Q: The target is a DUF1499 domain-containing protein from Balneolaceae: MTSSKVKHPLPPCPKTPNCIRTSETFEAGLEKVYESFTHVFDEEAHEWEVIDPKRIELHAVYRIPVFGWKDDVDVIMEESGGSTTVYIRSASREGAYDLGVNKRRANRILKKVTEAISE

The starting nanobody, numbered sequentially along its chain, is: EVQLVESGGGVVQPGGSLRLSCAASGFTFNDYVMYWYRQAAGIERELIASINSDGGTIYVDSVKGRFTISRDNSENTMYLQMNSLRAEDTGLYYCAALLEDLYDLENAEDFAYWGQGTLVTVSS

The two are predicted to dock like this:
């Protein structure tokens, strides 16, 4: 456990390049950010669920149809002062190399949420 | 209009080589993952190789070391160099394209573009 101000609550990535862990702060309330993420997961994920509604923790499974590989996306949201910080981790279940898909996925999800909030 | 046009198929003896091309138009080639599939008689179409927009490649085990996928983004063309050909490589070879942002989406296959195929026959 780091200091009492833990910056990123999701587990660190292993050394392999098949994982990304990042965060972004949105200038929107928790409910709007949450709804935007659930919409993205409804469109894109193989399956997803709420892990902890008090912390607003979501887990989604993405599937690469060509190969049948599965990747895990974990999201935690924290609201402060009218803004919402999202912590996101995207990681492949198998293999050491993902052809950059986890990084592209995380960036795409965050971009779609940004666009949805700006509407 | 999107078009994928395969060429380079033909008849070749076992141990021989062929080079297939897939010429693409109607989309921003650099944004797409490109694939080669093949279909032998009585068998479902199977993936044999893929190449993403930055050149990363994946091969199925049956072609590793014999086939090389490549792309020329300036010419909007993908290639498959096939060496050490075997009778079991006989089939109709298709190129396919998928927008890279869709690669990991459950319904991705609904948005893939497909060519018409080029026939490769390996016979003695």
């Amino acid at each position: 456990m780091t200091s009492s101000k833990v910056k990123h609550p999701l587990p660190p990535c292993p050394k392999t390049p098949n994982c990304i862990r990042t965060s972004e702060t949105f200038e929107a309330g928790l409910e709007k950010v949450y709804e935007s993420f659930t919409h993205v997961f409804d469109e894109e994920a193989h399956e997803w669920e709420v892990i902890d509604p008090k912390r607003i923790e979501l887990h989604a499974v993405y599937r690469i149809p060509v190969f049948g590989w599965k990747d895990d996306v974990d999201v935690i949201m924290e609201e402060s002062g009218g803004s919402t910080t999202v912590y996101i981790r995207s990681a492949s279940r198998e293999g050491a190399y993902d052809l950059g898909v986890n990084k592209r996925r995380a960036n795409r999800i965050l971009k779609k949420v940004t666009e949805a909030i700006s509407e | 209009e999107v078009q994928l046009v395969e060429s380079g198929g033909g008849v070749v003896q076992p141990g021989g080589s062929l080079r297939l091309s897939c010429a693409a138009s109607g989309f921003t080639f650099n944004d797409y993952v490109m694939y080669w599939y093949r279909q032998a008689a009585g068998i479902e179409r199977e993936l044999i190789a893929s190449i993403n927009s930055d050149g990363g490649t994946i091969y199925v085990d049956s072609v590793k070391g014999r086939f090389t996928i490549s792309r020329d983004n300036s010419e909007n063309t993908m290639y498959l160099q096939m060496n050490s050909l075997r009778a079991e490589d006989t089939g109709l070879y298709y190129c396919a394209a998928l927008l890279e942002d869709l690669y990991d989406l459950e319904n991705a296959e609904d948005f893939a573009y497909w060519g018409q195929g080029t026939l490769v026959t390996v016979s003695s």

A: All structures and binding effects discussed here are predicted by computation, not measured experimentally.

Q: With Asp104Gly, would the nanobody hold the target more firmly?

A: No, far less firmly, the predictions say. In the parent sequence, Asp104 of CDR3 rests against target Val101 and Arg105 and forms salt bridges with Arg105 and Arg108. Glycine offers those arginines no charge, and no reliable complex emerges.

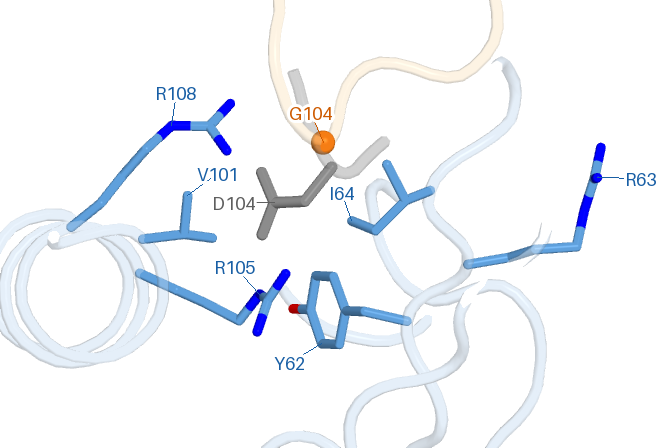
Asp104Gly, old side chain in gray and new residue in orange, with target Val101, Arg105 and Arg108 in blue. Throughout, dashed lines are the polar contacts of just the one model drawn; a bond that most other predictions lack is treated as absent in the text.

Q: Is Ile58Asp an improvement or a regression?

A: A large predicted regression. Ile58 in CDR2 nestles against target Phe67, Trp69 and Leu99. The candidate has no dependable pose, plausibly because burying a charge in that hydrophobic patch is costly.

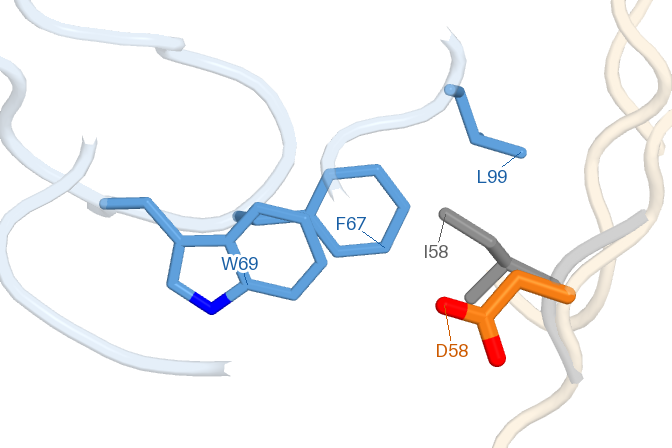
Ile58Asp with target Phe67, Trp69 and Leu99.

Q: Is Asp104Ser a help, a hindrance or neither?

A: A major hindrance, as modelled, leaving the binder's placement uncertain. Serine can form hydrogen bonds, but cannot replace the salt bridges to target Arg105 and Arg108.

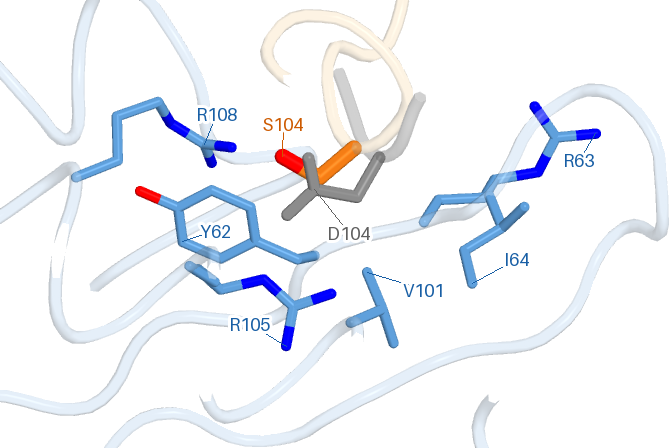
Asp104Ser with target Val101, Arg105 and Arg108.

Q: Would one expect Tyr103Gly to bind less well than the parent sequence?

A: Yes, much weaker binding is expected. The CDR3 tyrosine lies against target Ile64, Phe67 and Val101. Removing its ring presumably leaves that nonpolar surface uncovered, and no convincing complex is predicted.

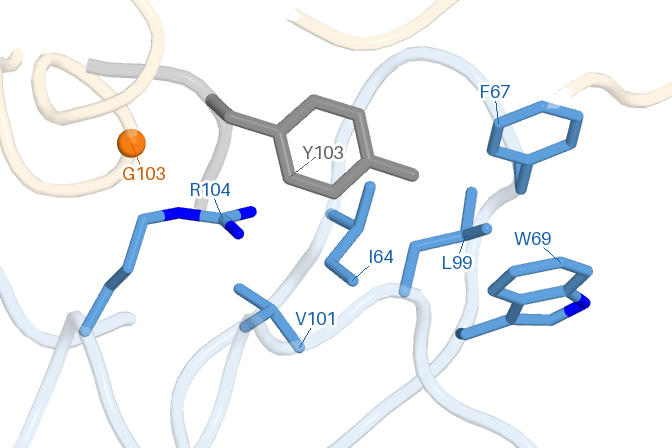
Tyr103Gly with target Ile64, Phe67 and Val101.

Q: Does Tyr35Val/Asp101Tyr/Glu106Leu make a better or a worse binder?

A: A far worse one, by prediction. In the parent sequence, Tyr35 of CDR1 meets target Val66. In CDR3, Asp101 makes a backbone hydrogen bond to target Arg108, while Glu106 hydrogen-bonds to target His46 and pairs with Arg63. Leucine cannot make those polar links, but with three mutations and no trustworthy pose, the blame cannot be assigned.

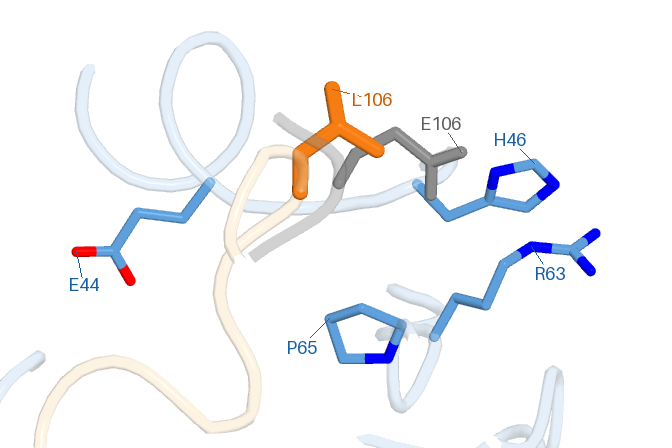
Glu106Leu with target His46 and Arg63.

Q: What is your verdict on Ser50Arg/Asn52Asp/Gly56Ser?

A: Very unfavourable; predicted binding drops sharply. These CDR2 positions only graze the target in the parent sequence, Ser50 at Phe67 and the others at Leu99. Added charge or bulk may suit that greasy surface poorly, though the candidate yields no clear pose to inspect.

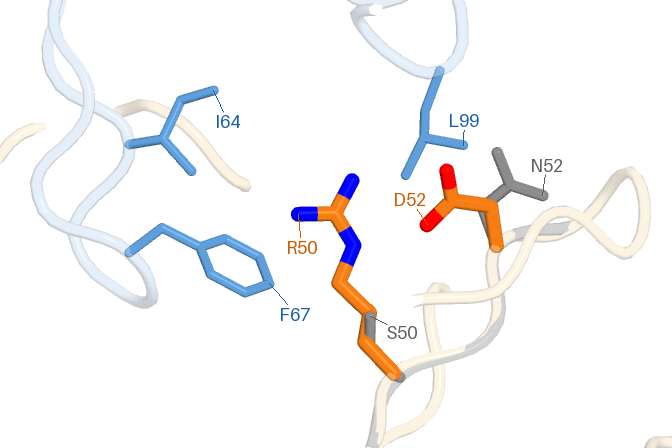
Ser50Arg and Asn52Asp with target Ile64, Phe67 and Leu99.

Q: Would Ala112Tyr give a firmer hold?

A: Yes, a firmer one is predicted, and this candidate becomes the parent sequence. The CDR3 alanine has no consistent target contact, whereas tyrosine brushes target Val66. Meanwhile, binder Tyr103 loses its packing against target Phe67, so the contacts do not readily explain the gain.

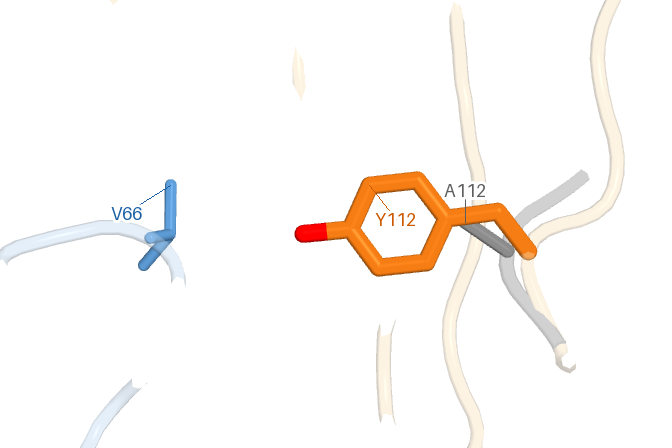
Ala112Tyr with target Val66.

Q: Is Asp54Glu/Asn107Gly/Glu109Phe a step forward or back?

A: A step forward in computed binding, and all three mutations are kept. In CDR3, Glu109 only skims target Pro65, while phenylalanine settles against both Pro65 and Val66. Glu54 in CDR2 gains a faint contact with target Arg104, and CDR3 position 107 has no lasting contact either way. The hydrophobic packing is a plausible contributor, but no candidate isolates it.

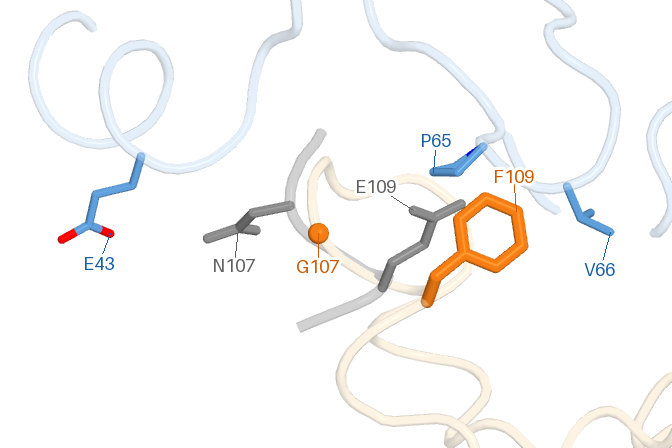
Glu109Phe and Asn107Gly with target Glu43, Pro65 and Val66.

Q: Does Val33Ile help, hinder or do neither?

A: It helps predicted binding and joins the parent sequence. Neither side chain at this CDR1 position steadily touches the target. Elsewhere, however, binder Asn52 gains a hydrogen bond to target Tyr97 and packing against Leu99, and binder Tyr103 regains target Phe67. The larger side chain may act indirectly by supporting neighbouring loops.

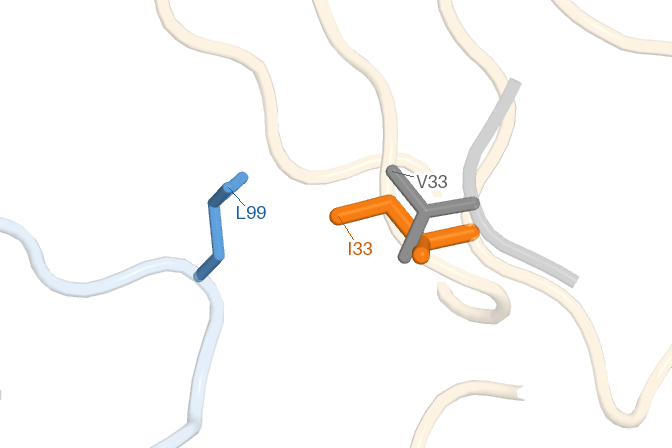
Val33Ile with target Leu99.

Q: Should one anticipate weaker binding from Leu105Ile?

A: Yes, weaker binding is anticipated. Both isomers sit against target Glu44 from CDR3, so the contacts leave the loss unexplained. Isoleucine's branching near the backbone may fit the loop less well.

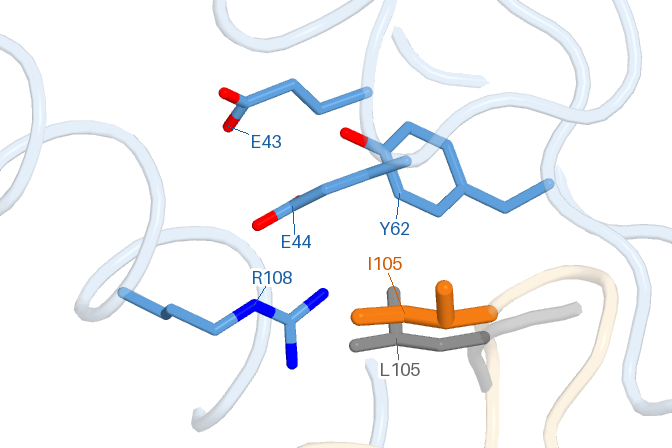
Leu105Ile with target Glu43, Glu44, Tyr62 and Arg108.

Q: Is the binder better or worse with Ser53Trp?

A: Far worse, as computed, with no settled pose. Ser53 in CDR2 has no regular target contact to lose, so the explanation is uncertain; perhaps the loop lacks room for tryptophan.

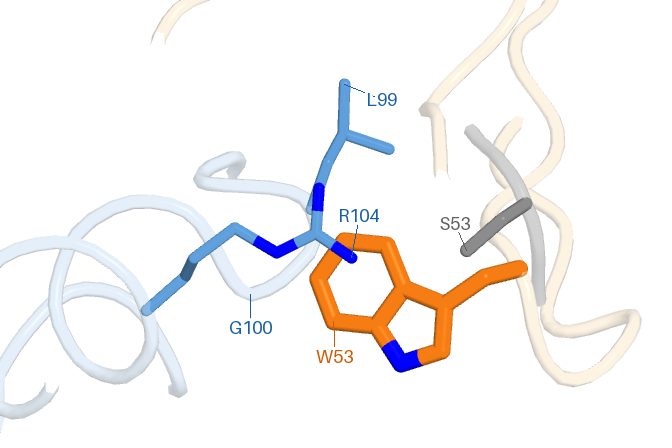
Ser53Trp with target Leu99, Gly100 and Arg104.

Q: How would you judge Ser53Gln?

A: Strongly unfavourable; modelled binding falls steeply, again without a reliable pose. A flexible polar side chain fares badly just as an aromatic one does, suggesting that serine's small size matters.

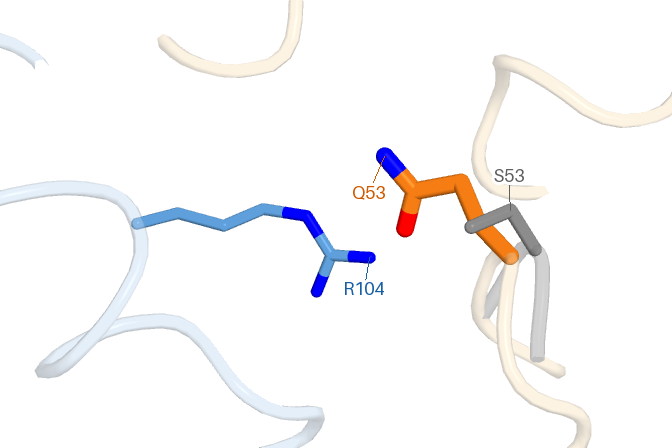
Ser53Gln with target Arg104.

Q: Would Gly56Tyr/Ile58Leu/Phe109Asp grip the target more tightly?

A: No, the predicted grip is far looser. In CDR2, Tyr56 presses on target Leu99, which glycine only grazes, and Leu58 keeps isoleucine's partners, target Phe67, Trp69, Tyr97 and Leu99. Asp109, though, hardly reaches target Pro65 and Val66, where phenylalanine packs.

Other contacts shift too. The salt bridge to target Arg104 passes from binder Asp101's neighbour Glu100 to Asp101 itself, binder Tyr112 replaces Tyr35 against target Val66, and binder Glu106 gains packing against target Arg63. Binder Asn52 loses its hydrogen bond to target Tyr97. Trading a ring for a charge beside nonpolar residues may hurt, but the three effects cannot be separated.

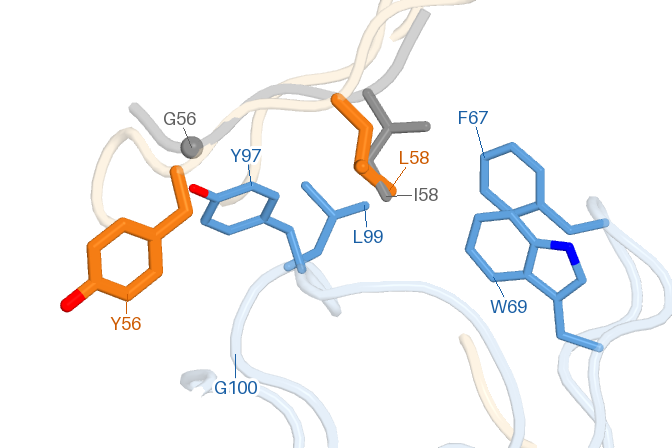
Gly56Tyr and Ile58Leu with target Phe67, Trp69, Tyr97 and Leu99.

Q: Is Asn52Gln an improvement on the parent sequence or a regression?

A: A severe regression in the predictions. Asn52 in CDR2 hydrogen-bonds to target Tyr97 and the backbone of Leu99. Glutamine still leans on Leu99 but makes neither bond, probably because its extra carbon carries the amide out of position.

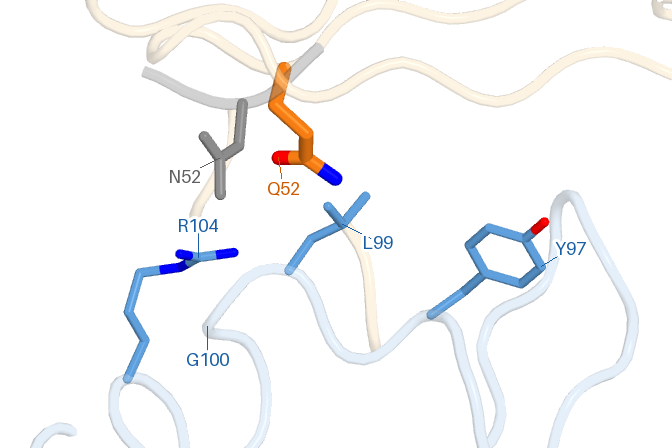
Asn52Gln with target Tyr97 and Leu99.

Q: Would you call Thr57Tyr a help or a hindrance?

A: Neither, really; predicted binding is comparable, and the parent sequence stays. Either residue at this CDR2 position just brushes target Tyr97 and Leu99. Binder Glu100 adds a backbone hydrogen bond to target Arg104, without evident benefit.

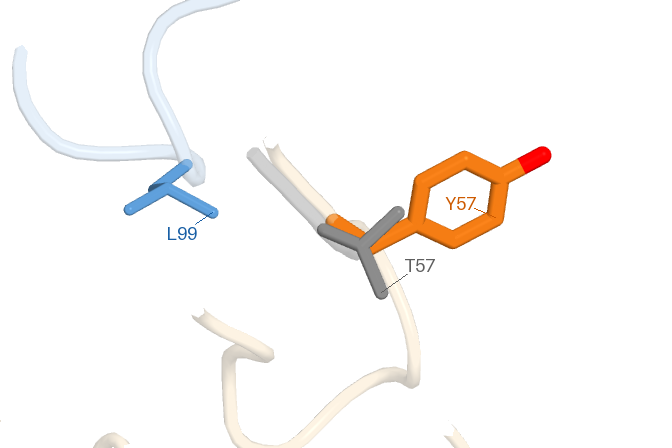
Thr57Tyr with target Leu99.

Q: Would one expect Ile58Leu/Tyr103Ile/Asp104Glu to bind less well?

A: Yes, far weaker binding is expected, and no credible pose appears. In the parent sequence, Ile58 fits the target patch around Trp69, Tyr103 spans target Ile64, Val66, Phe67, Leu99 and Val101, and Asp104 bridges target Arg105 and Arg108. The mutations broadly preserve hydrophobicity and charge, suggesting that shape matters too, though at which position is unclear.

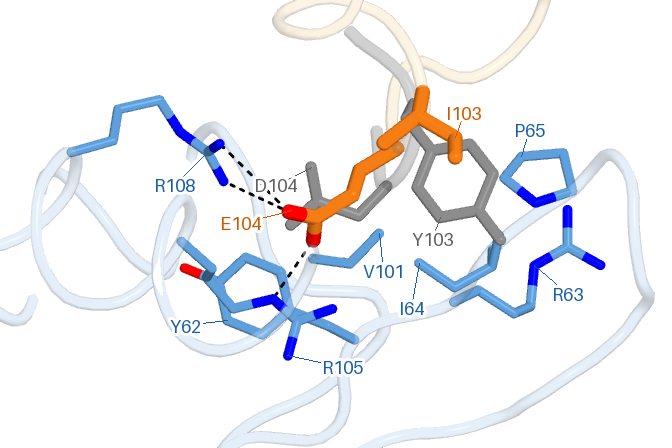
Tyr103Ile and Asp104Glu with target Ile64, Val101, Arg105 and Arg108.

Q: Does Ile58Gly make the binder better or worse?

A: Much worse, by prediction, with no well-defined complex. Glycine has no side chain to lay against target Phe67, Trp69, Tyr97 and Leu99. Together with Ile58Asp, this points to a need for nonpolar bulk here.

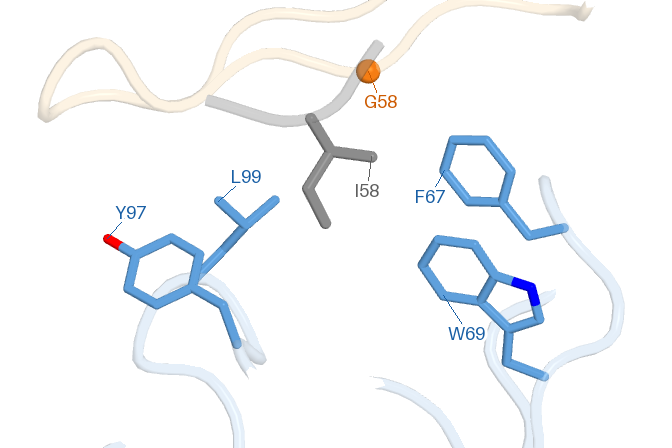
Ile58Gly with target Phe67, Trp69, Tyr97 and Leu99.

Q: Which candidate ranks highest overall?

A: The one carrying Val33Ile/Asp54Glu/Asn107Gly/Glu109Phe/Ala112Tyr, which has a confidently modelled interface and is predicted to bind far better than the start: EVQLVESGGGVVQPGGSLRLSCAASGFTFNDYIMYWYRQAAGIERELIASINSEGGTIYVDSVKGRFTISRDNSENTMYLQMNSLRAEDTGLYYCAALLEDLYDLEGAFDFYYWGQGTLVTVSS

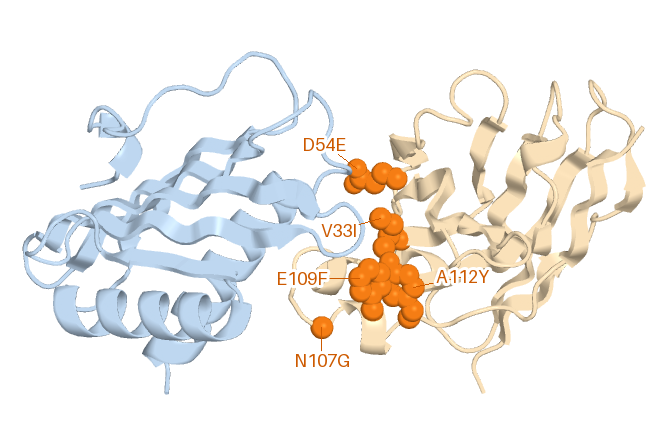
The whole final complex, with the target pale blue, the binder pale orange and side chains that differ from the start as orange spheres.

Q: What does this target want from a binder?

A: The predictions favour hydrophobic cover for the target surface formed by Ile64 to Phe67, Trp69 and Leu99. The binder supplies it through Ile58 and the aromatic Tyr103, with Tyr35, Leu47, Ala108 and Phe109 adding contacts. They also favour acidic residues facing the target's arginines: binder Asp104 for Arg105 and Arg108 is the best supported, alongside Glu100 for Arg104 and Glu106 for Arg63. The short amide of binder Asn52 provides hydrogen bonds, perhaps helped indirectly by Ile33.

In the binder, the predictions argue against removing the charge at 104, stripping the side chain at 58 or 103, putting a charge at 58, lengthening Asn52 or enlarging Ser53. Even swapping Leu105 for its isomer carries a predicted cost.